The target, a bacterial enzyme of the catechol 2,3-dioxygenase-like lactoylglutathione lyase family: MTQPLAAPLTLGAHHVGLAVPDLDTARDFFRDGLGFELVAEKPDYPAAFLSDGTTLITLWQVEDPDTARPFDRRRNVGLHHLALAVADHDALAAVHERVKAYPGTAIEFAPGPMGPGASASHMICAIPGGIRIEFATPFA

The starting design, an 80-residue minibinder: SKKRKRGKDMTPEEFEEVIDESRGLLKKFSDKILSRHPGAPPEDVKRIQDLLAQINVEKNEDVFYDLMYELHAVPAKVAQ

Co-folded model of the target and the binder:
């Protein structure tokens, strides 16, 4: 048996890769909907790479969108959701307004406390293509 | 709007065009981060500049994307 580790071996997420049914639609949502910057493209996969300055999101087109399994957190082993931090409640409200108005999204949980009496607030949406993304404020 | 060619339908020239666009995007991203953090450590500023210079001349696809990942890590550190 190995010795217990004094600290975690990792330093957080290096990037997050998402398989998407329509690359252009997902890219435009992160860029135009959330203000991510497109930092590179890989045209042969195809893939697009986007950043908010902190988190690098890599978007990868599925091979055949017409036969791909849809996102389903309850029936598919894989991603349940991805949570992105927002600066404060004003930022959370701004995300809500933009996402609500953006074509192909769905608000699952509107902005509110993460639980009864919680100091942090969140919202959860499905982005175009179905992946679930949470936005959360810091804890007080 | 017109969809961009993808994969095996793309000529080498079309592929290089996309890579060249990405070189510009990476510079734009890095310049924005540096402008927002004028007190960034000089070693981090120099590393960004060195990586951008390598990105501008890199022709190997795998190395190009490795450099992109490496460049992103420096601005994220600076933005802390």

The site centres on the target's strand from Glu37 to Lys42 and the loop beyond it, which holds Pro43, Asp44 and Pro46. Neighbouring strands supply Phe49, Ser51 and Leu56. The binder covers this surface with its N-terminal loop and its first and third helices.

All structures and outcomes here come from computation, not experiment. Each step mutates the template, the best design so far, and is compared with it.

## Step 1: Position 29

What happens with alanine in place of the binder's Phe29, whose ring rests on the target's Glu37, Val39, Ser51 and Gly53? Predicted affinity falls sharply, and no reliable binding pose emerges. A methyl group probably cannot fill the space that the ring occupies, so the starting design remains the template.

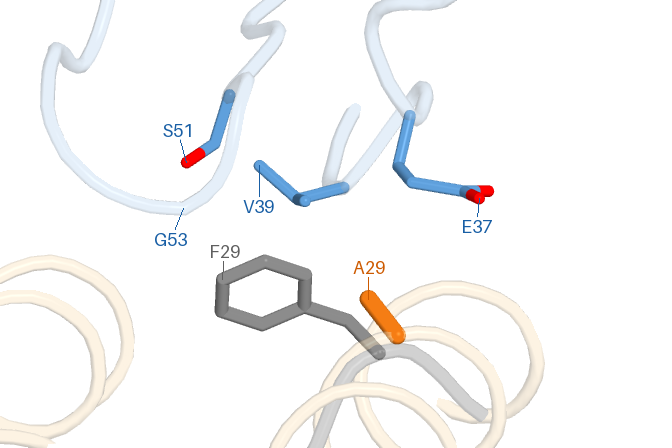
Alanine (orange, new) in place of Phe29 (gray, old), with the target's Glu37, Val39, Ser51 and Gly53 in blue. The close-ups each come from a single predicted structure, whose polar contacts are dashed; the text goes by what most predictions agree on, which may be fewer bonds.

## Step 2: Positions 22, 68 and 72

Ser22 touches the target's Ala40 and hydrogen-bonds to its Glu41 backbone, Met68 lies on its Phe49, and His72 bonds to its Ser51 and meets its Leu56. How does the binder fare with proline in place of Ser22, glutamate in place of Met68 and tyrosine in place of His72?

It ranks far worse and cannot be placed with confidence. Proline may distort the helix, glutamate may bury a charge, and tyrosine may crowd its neighbours, but these effects cannot be separated.

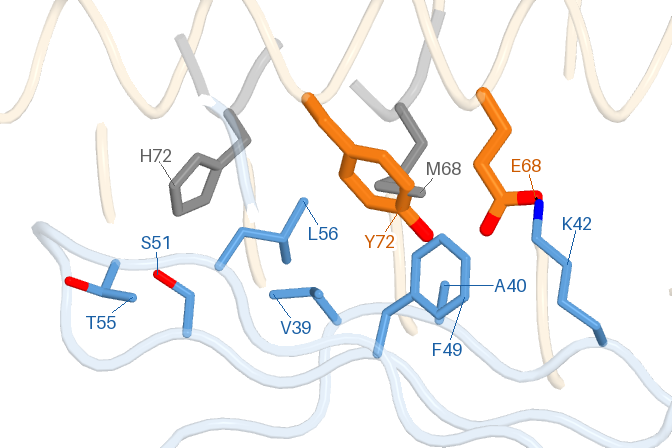
Tyrosine in place of His72 and glutamate in place of Met68, near the target's Phe49, Ser51 and Leu56.

## Step 3: Position 3

Lys3 only grazes the target's Asp22 and Asp24. Does asparagine in its place matter? Predicted affinity holds level, and the template stays. Asn3 finds no lasting partner, while the binder's Val18 picks up the target's Glu41. The lysine apparently contributes little.

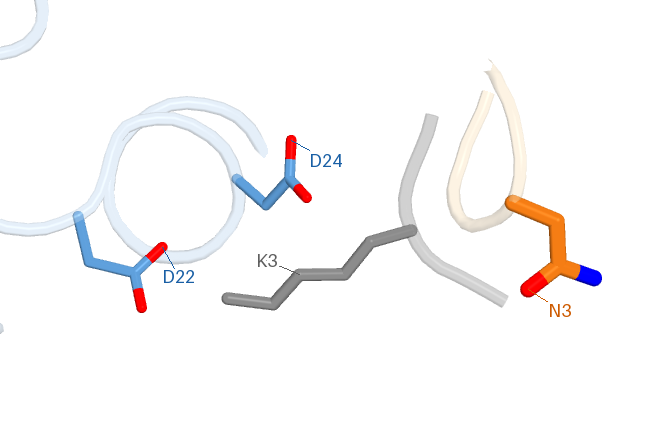
Asparagine in place of Lys3, beside the target's Asp22 and Asp24.

## Step 4: Positions 10, 22 and 69

What about glutamine in place of Met10, aspartate in place of Ser22 and histidine in place of Tyr69? On the target, Met10 touches Pro43, Ser22 holds Ala40 and the Glu41 backbone, and Tyr69 leans on His14, His15 and Leu56.

This is expected to be a much weaker binder, with no dependable pose. Aspartate beside the target's acidic Glu41 is one suspect, though either of the other mutations could share the blame.

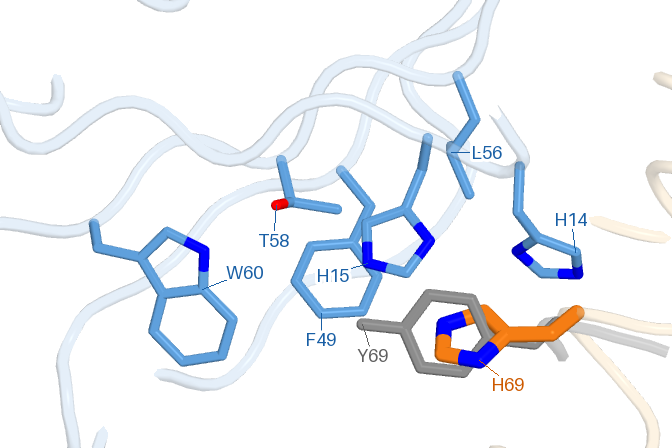
Histidine in place of Tyr69, near the target's His14, His15 and Leu56.

## Step 5: Position 25

Leu25 lies against the target's Leu38 and Val39. What does arginine in its place do? Predicted affinity rises, and this becomes the template. Arg25 keeps the same partners, probably through its long hydrocarbon stem, and the binder's Tyr69 now reaches the target's Thr58. No new salt bridge appears, and the contacts do not clearly explain the gain.

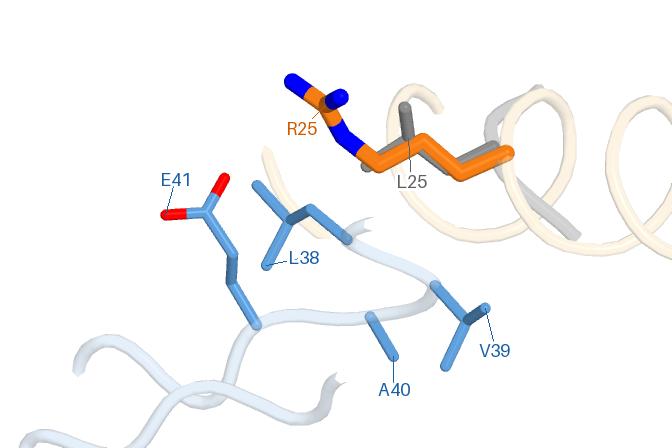
Arginine in place of Leu25, along the target's strand from Leu38 to Glu41.

## Step 6: Positions 6, 21 and 25

Arg6 pairs with the target's Asp24 and touches its Pro46, though close to its positive Arg27. Glu21 sits near the target's like-charged Glu41, and Arg25 covers its Leu38 and Val39. Where do alanine in place of Arg6, lysine in place of Glu21 and glutamine in place of Arg25 lead?

The design is predicted to bind more weakly and is dropped. Lys21 does form a salt bridge with the target's Glu41, and Gln25 keeps the packing. But Ala6 merely brushes the target's Pro43, the binder's Gly7 loses its backbone hydrogen bond to that proline, and Tyr69 leaves the target's Thr58. A loosened loop may outweigh the new charge pair.

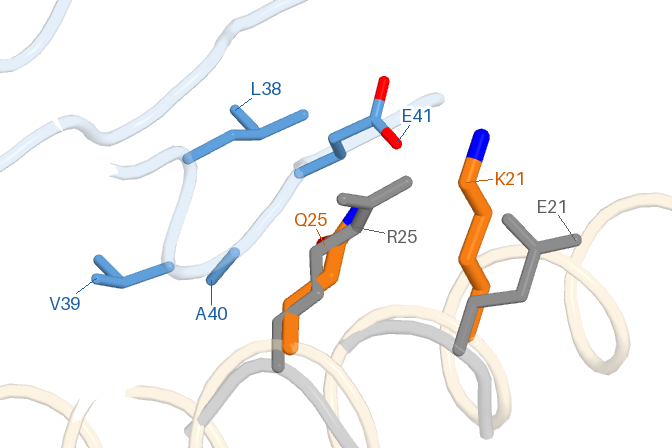
Glutamine in place of Arg25 and lysine in place of Glu21, facing the target's Leu38, Val39 and Glu41.

## Step 7: Positions 26 and 68

Leu26 meets the target's Val39, and Met68 its Phe49. What follows from phenylalanine in place of Leu26 and glutamine in place of Met68? Predicted affinity decreases steeply, and the complex has no trustworthy arrangement. The ring may be too bulky, or the amide too polar for an aromatic partner. Both polar replacements of Met68 have now ranked far worse, though neither came alone.

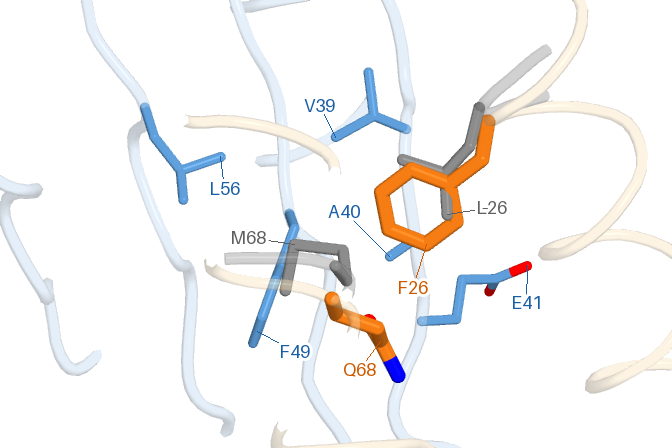
Glutamine in place of Met68 and phenylalanine in place of Leu26, near the target's Val39 and Phe49.

## Step 8: Position 32

Lys32 lies against the target's Glu37 and forms a salt bridge with it. Is arginine in its place any different? The ranking hardly moves, so lysine stays. Arg32 keeps the bridge without the packing, suggesting that either positive side chain serves.

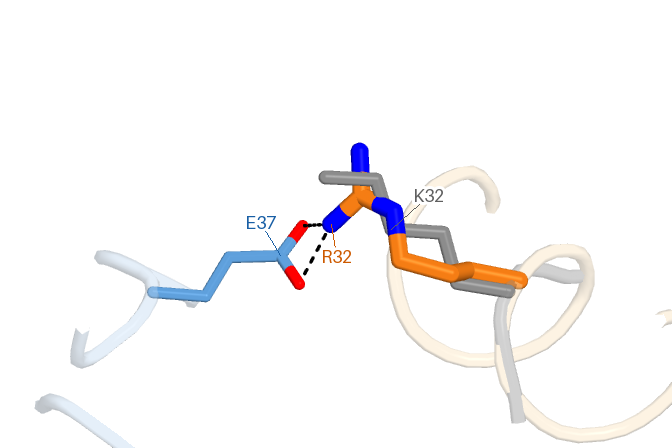
Arginine in place of Lys32, opposite the target's Glu37.

## Step 9: Position 10

And threonine in place of Met10, which rests on the target's Pro43? Predicted affinity is essentially unchanged, as is the template. Thr10 keeps that contact and hydrogen-bonds to the proline's backbone, while Val18 gains the target's Glu41. An exposed hydrogen bond may do little more than replace one with water.

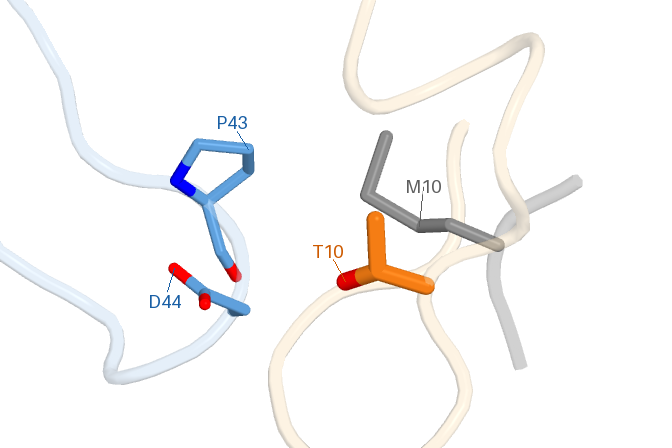
Threonine in place of Met10, by the target's Pro43 and Asp44.

## Step 10: Positions 6 and 15

Arg6 still bridges to the target's Asp24, near its Arg27 and Pro46, while Phe15 covers its Pro43 and Asp44. What comes of tryptophan in place of Arg6 and lysine in place of Phe15?

The design is predicted to bind more tightly and takes over as the template. Trp6 spreads across the target's Leu23, Glu41, Pro43 and Pro46 and hydrogen-bonds to its Asp24. Lys15 retains the old packing and adds a salt bridge to the target's Asp44. Nearby, the binder's Arg4 gains a backbone hydrogen bond to Asp24 but nears Arg27, and Met10 lets go of Pro43. Broader packing and better charge matching could each contribute.

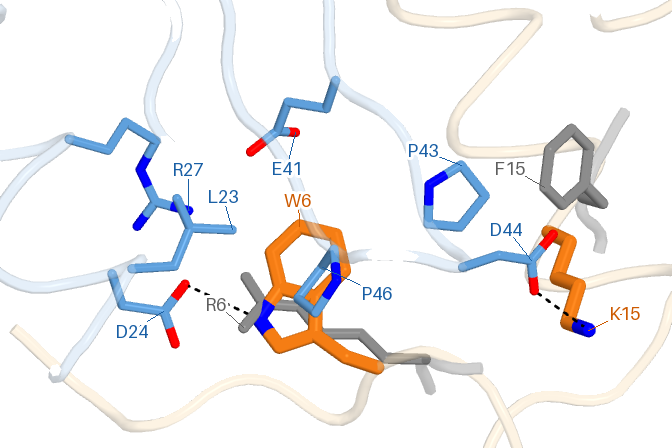
Tryptophan in place of Arg6 and lysine in place of Phe15, among the target's Leu23, Asp24, Glu41, Pro43, Asp44 and Pro46.

## Step 11: Positions 18, 61 and 65

On the target, Val18 touches Glu41 and Pro43, Glu61 sits near the like-charged Asp44, and Tyr65 bonds to the Glu41 backbone while lying against Glu41, Lys42 and Phe49. What is the effect of isoleucine in place of Val18, leucine in place of Glu61 and glutamine in place of Tyr65?

Predicted affinity falls a long way, leaving no convincing pose. Losing the tyrosine, which both packs and hydrogen-bonds, is a plausible cause, but it is not isolated here.

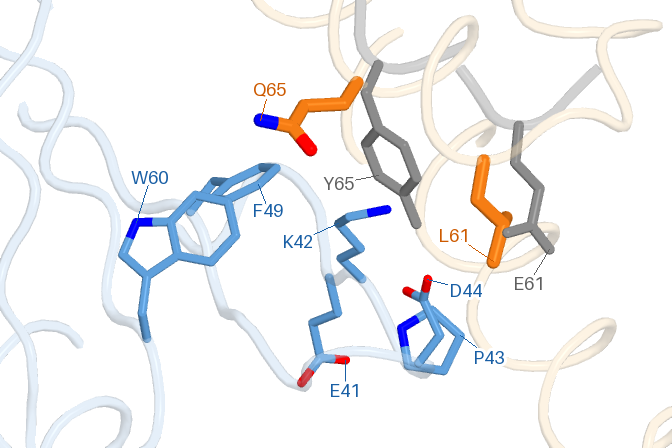
Glutamine in place of Tyr65 and leucine in place of Glu61, near the target's Glu41, Lys42, Asp44 and Phe49.

## Step 12: Positions 30, 61 and 75

Ser30 has no stable target contact, Glu61 remains near the target's Asp44, and Pro75 skims its Gly53. How do alanine in place of Ser30, serine in place of Glu61 and leucine in place of Pro75 fare?

The design ranks better, and all three mutations join the template. Ser61 only brushes the target's Lys42, and Ala30 and Leu75 make no lasting contact. Phe29 even loses the target's Gly53, and Lys32 its packing on the target's Glu37. The gain may come from relieved repulsion or steadier helices, since alanine and leucine favor helix formation.

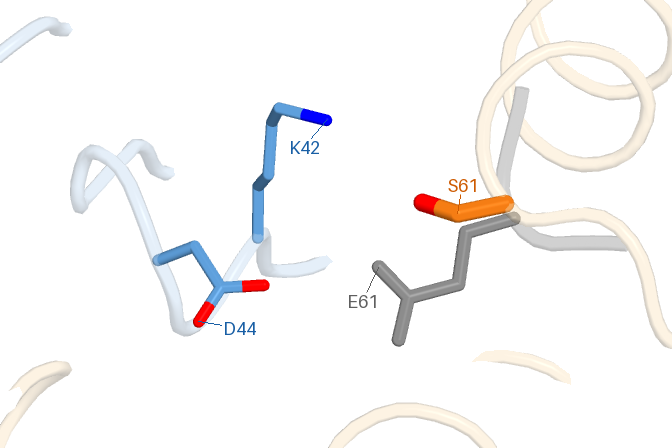
Serine in place of Glu61, near the target's Lys42 and Asp44.

## Step 13: Position 33

Ile33 just reaches the target's Gly53. Does threonine in its place register? The design ranks about the same and is set aside. Thr33 makes no consistent contact, so this position seems peripheral.

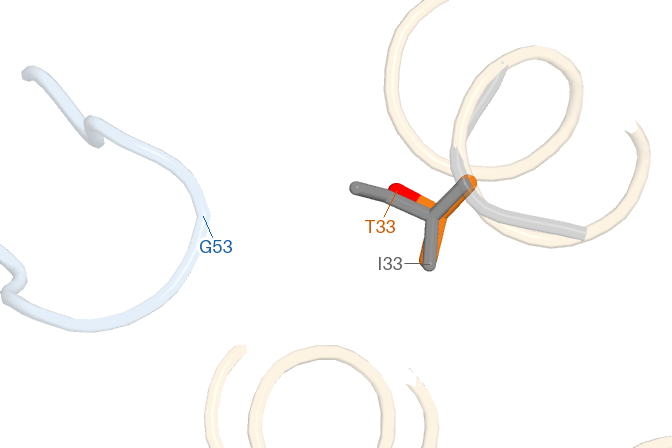
Threonine in place of Ile33, near the target's Gly53.

## Step 14: Positions 19 and 25

Ile19 touches the target's Pro43, and Arg25 lies on its Leu38 and Val39, close to its positive Arg31. What happens with valine in place of Ile19 and tryptophan in place of Arg25?

Predicted affinity stays about level, and the template stands. Trp25 extends its packing to the target's Ala40 and Glu41, while Val19 nearly loses Pro43. Met10 and Phe29 regain the target's Pro43 and Gly53, respectively. Gains and losses may cancel, and position 25 apparently need not be charged.

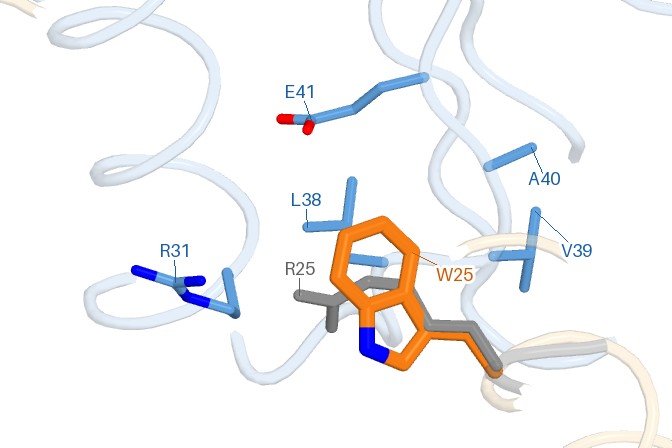
Tryptophan in place of Arg25, by the target's Arg31 and its strand from Leu38 to Glu41.

## Step 15: Positions 29 and 65

Phe29 covers the target's Glu37, Val39 and Ser51, and Tyr65 grips its Glu41, Lys42 and Phe49. How does the design respond to histidine in place of Phe29 and methionine in place of Tyr65?

It is expected to be a far weaker binder. His29 hydrogen-bonds to the target's Glu37 and still touches Val39 but loses Ser51. Met65 keeps only Phe49. The binder's His72 trades its bond to the target's Ser51 for one to the His14 backbone, and Ser61 bonds to the target's Lys42. These new polar contacts apparently cannot make up for the original rings.

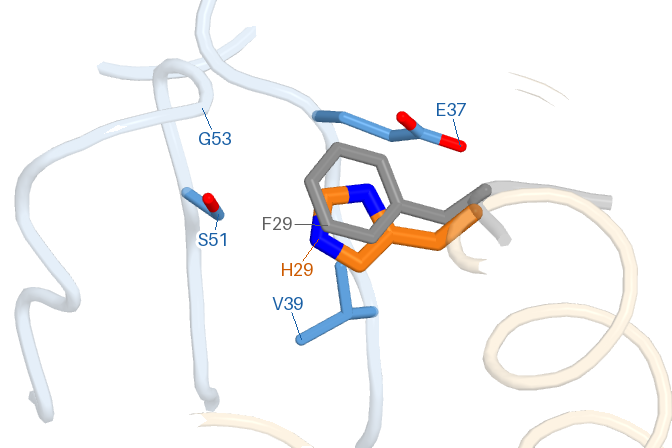
Histidine in place of Phe29, with the target's Glu37, Val39, Ser51 and Gly53.

## Step 16: Positions 22 and 25

What about phenylalanine in place of both Ser22 and Arg25? The serine touches the target's Ala40 and bonds to its Glu41 backbone, and the arginine lies along its Leu38 and Val39.

Predicted affinity decreases greatly. Phe22 contacts the target from Leu38 to Glu41 but lacks the hydrogen bond, and Phe25 scarcely reaches Leu38. The binder's Val18, Ile19 and Glu21 draw away from the target's Glu41 and Pro43. Since tryptophan is tolerated at 25, the likelier culprit is the ring at 22, propping the helix off the strand.

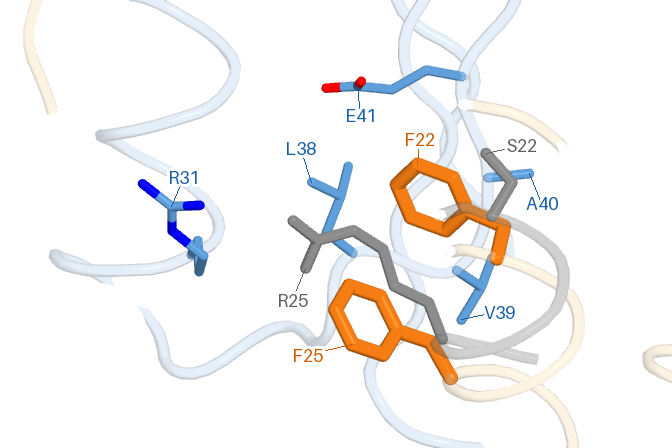
Phenylalanine in place of Ser22 and Arg25, against the target's strand from Leu38 to Glu41.

## What the target wants

The best design overall comes from step 12: SKKRKWGKDMTPEEKEEVIDESRGRLKKFADKILSRHPGAPPEDVKRIQDLLAQINVEKNSDVFYDLMYELHAVLAKVAQ

It carries Trp6, Lys15, Arg25, Ala30, Ser61 and Leu75, ranks far better than the start, and has a confidently predicted interface.

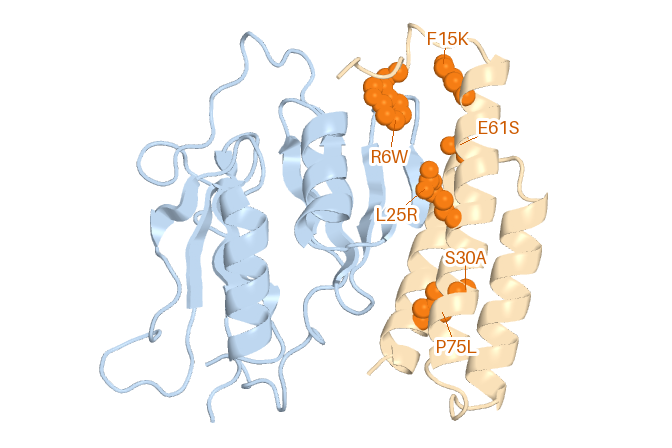
The final complex, with the target pale blue, the binder pale orange and side chains that differ from the start as orange spheres.

The predictions favor phenylalanine at binder position 29, over the target's Val39, and tyrosine at 65, against its Glu41 backbone and Phe49. They favor a small hydrogen-bonding serine at 22 and the retention of Leu26, Met68, Tyr69 and His72, although of all these positions only 29 is tested alone.

Around that core, they favor tryptophan at 6 beside the target's prolines, a long side chain such as arginine at 25, and positive residues at 15 and 32 facing the target's Asp44 and Glu37. A neutral residue at 61 and helix-friendly ones at 30 and 75 help as a group, while positions 3, 10 and 33 look tolerant. The changes to avoid are shrinking the rings at 29 and 65, putting bulk, charge or proline at 22, and making 68 polar.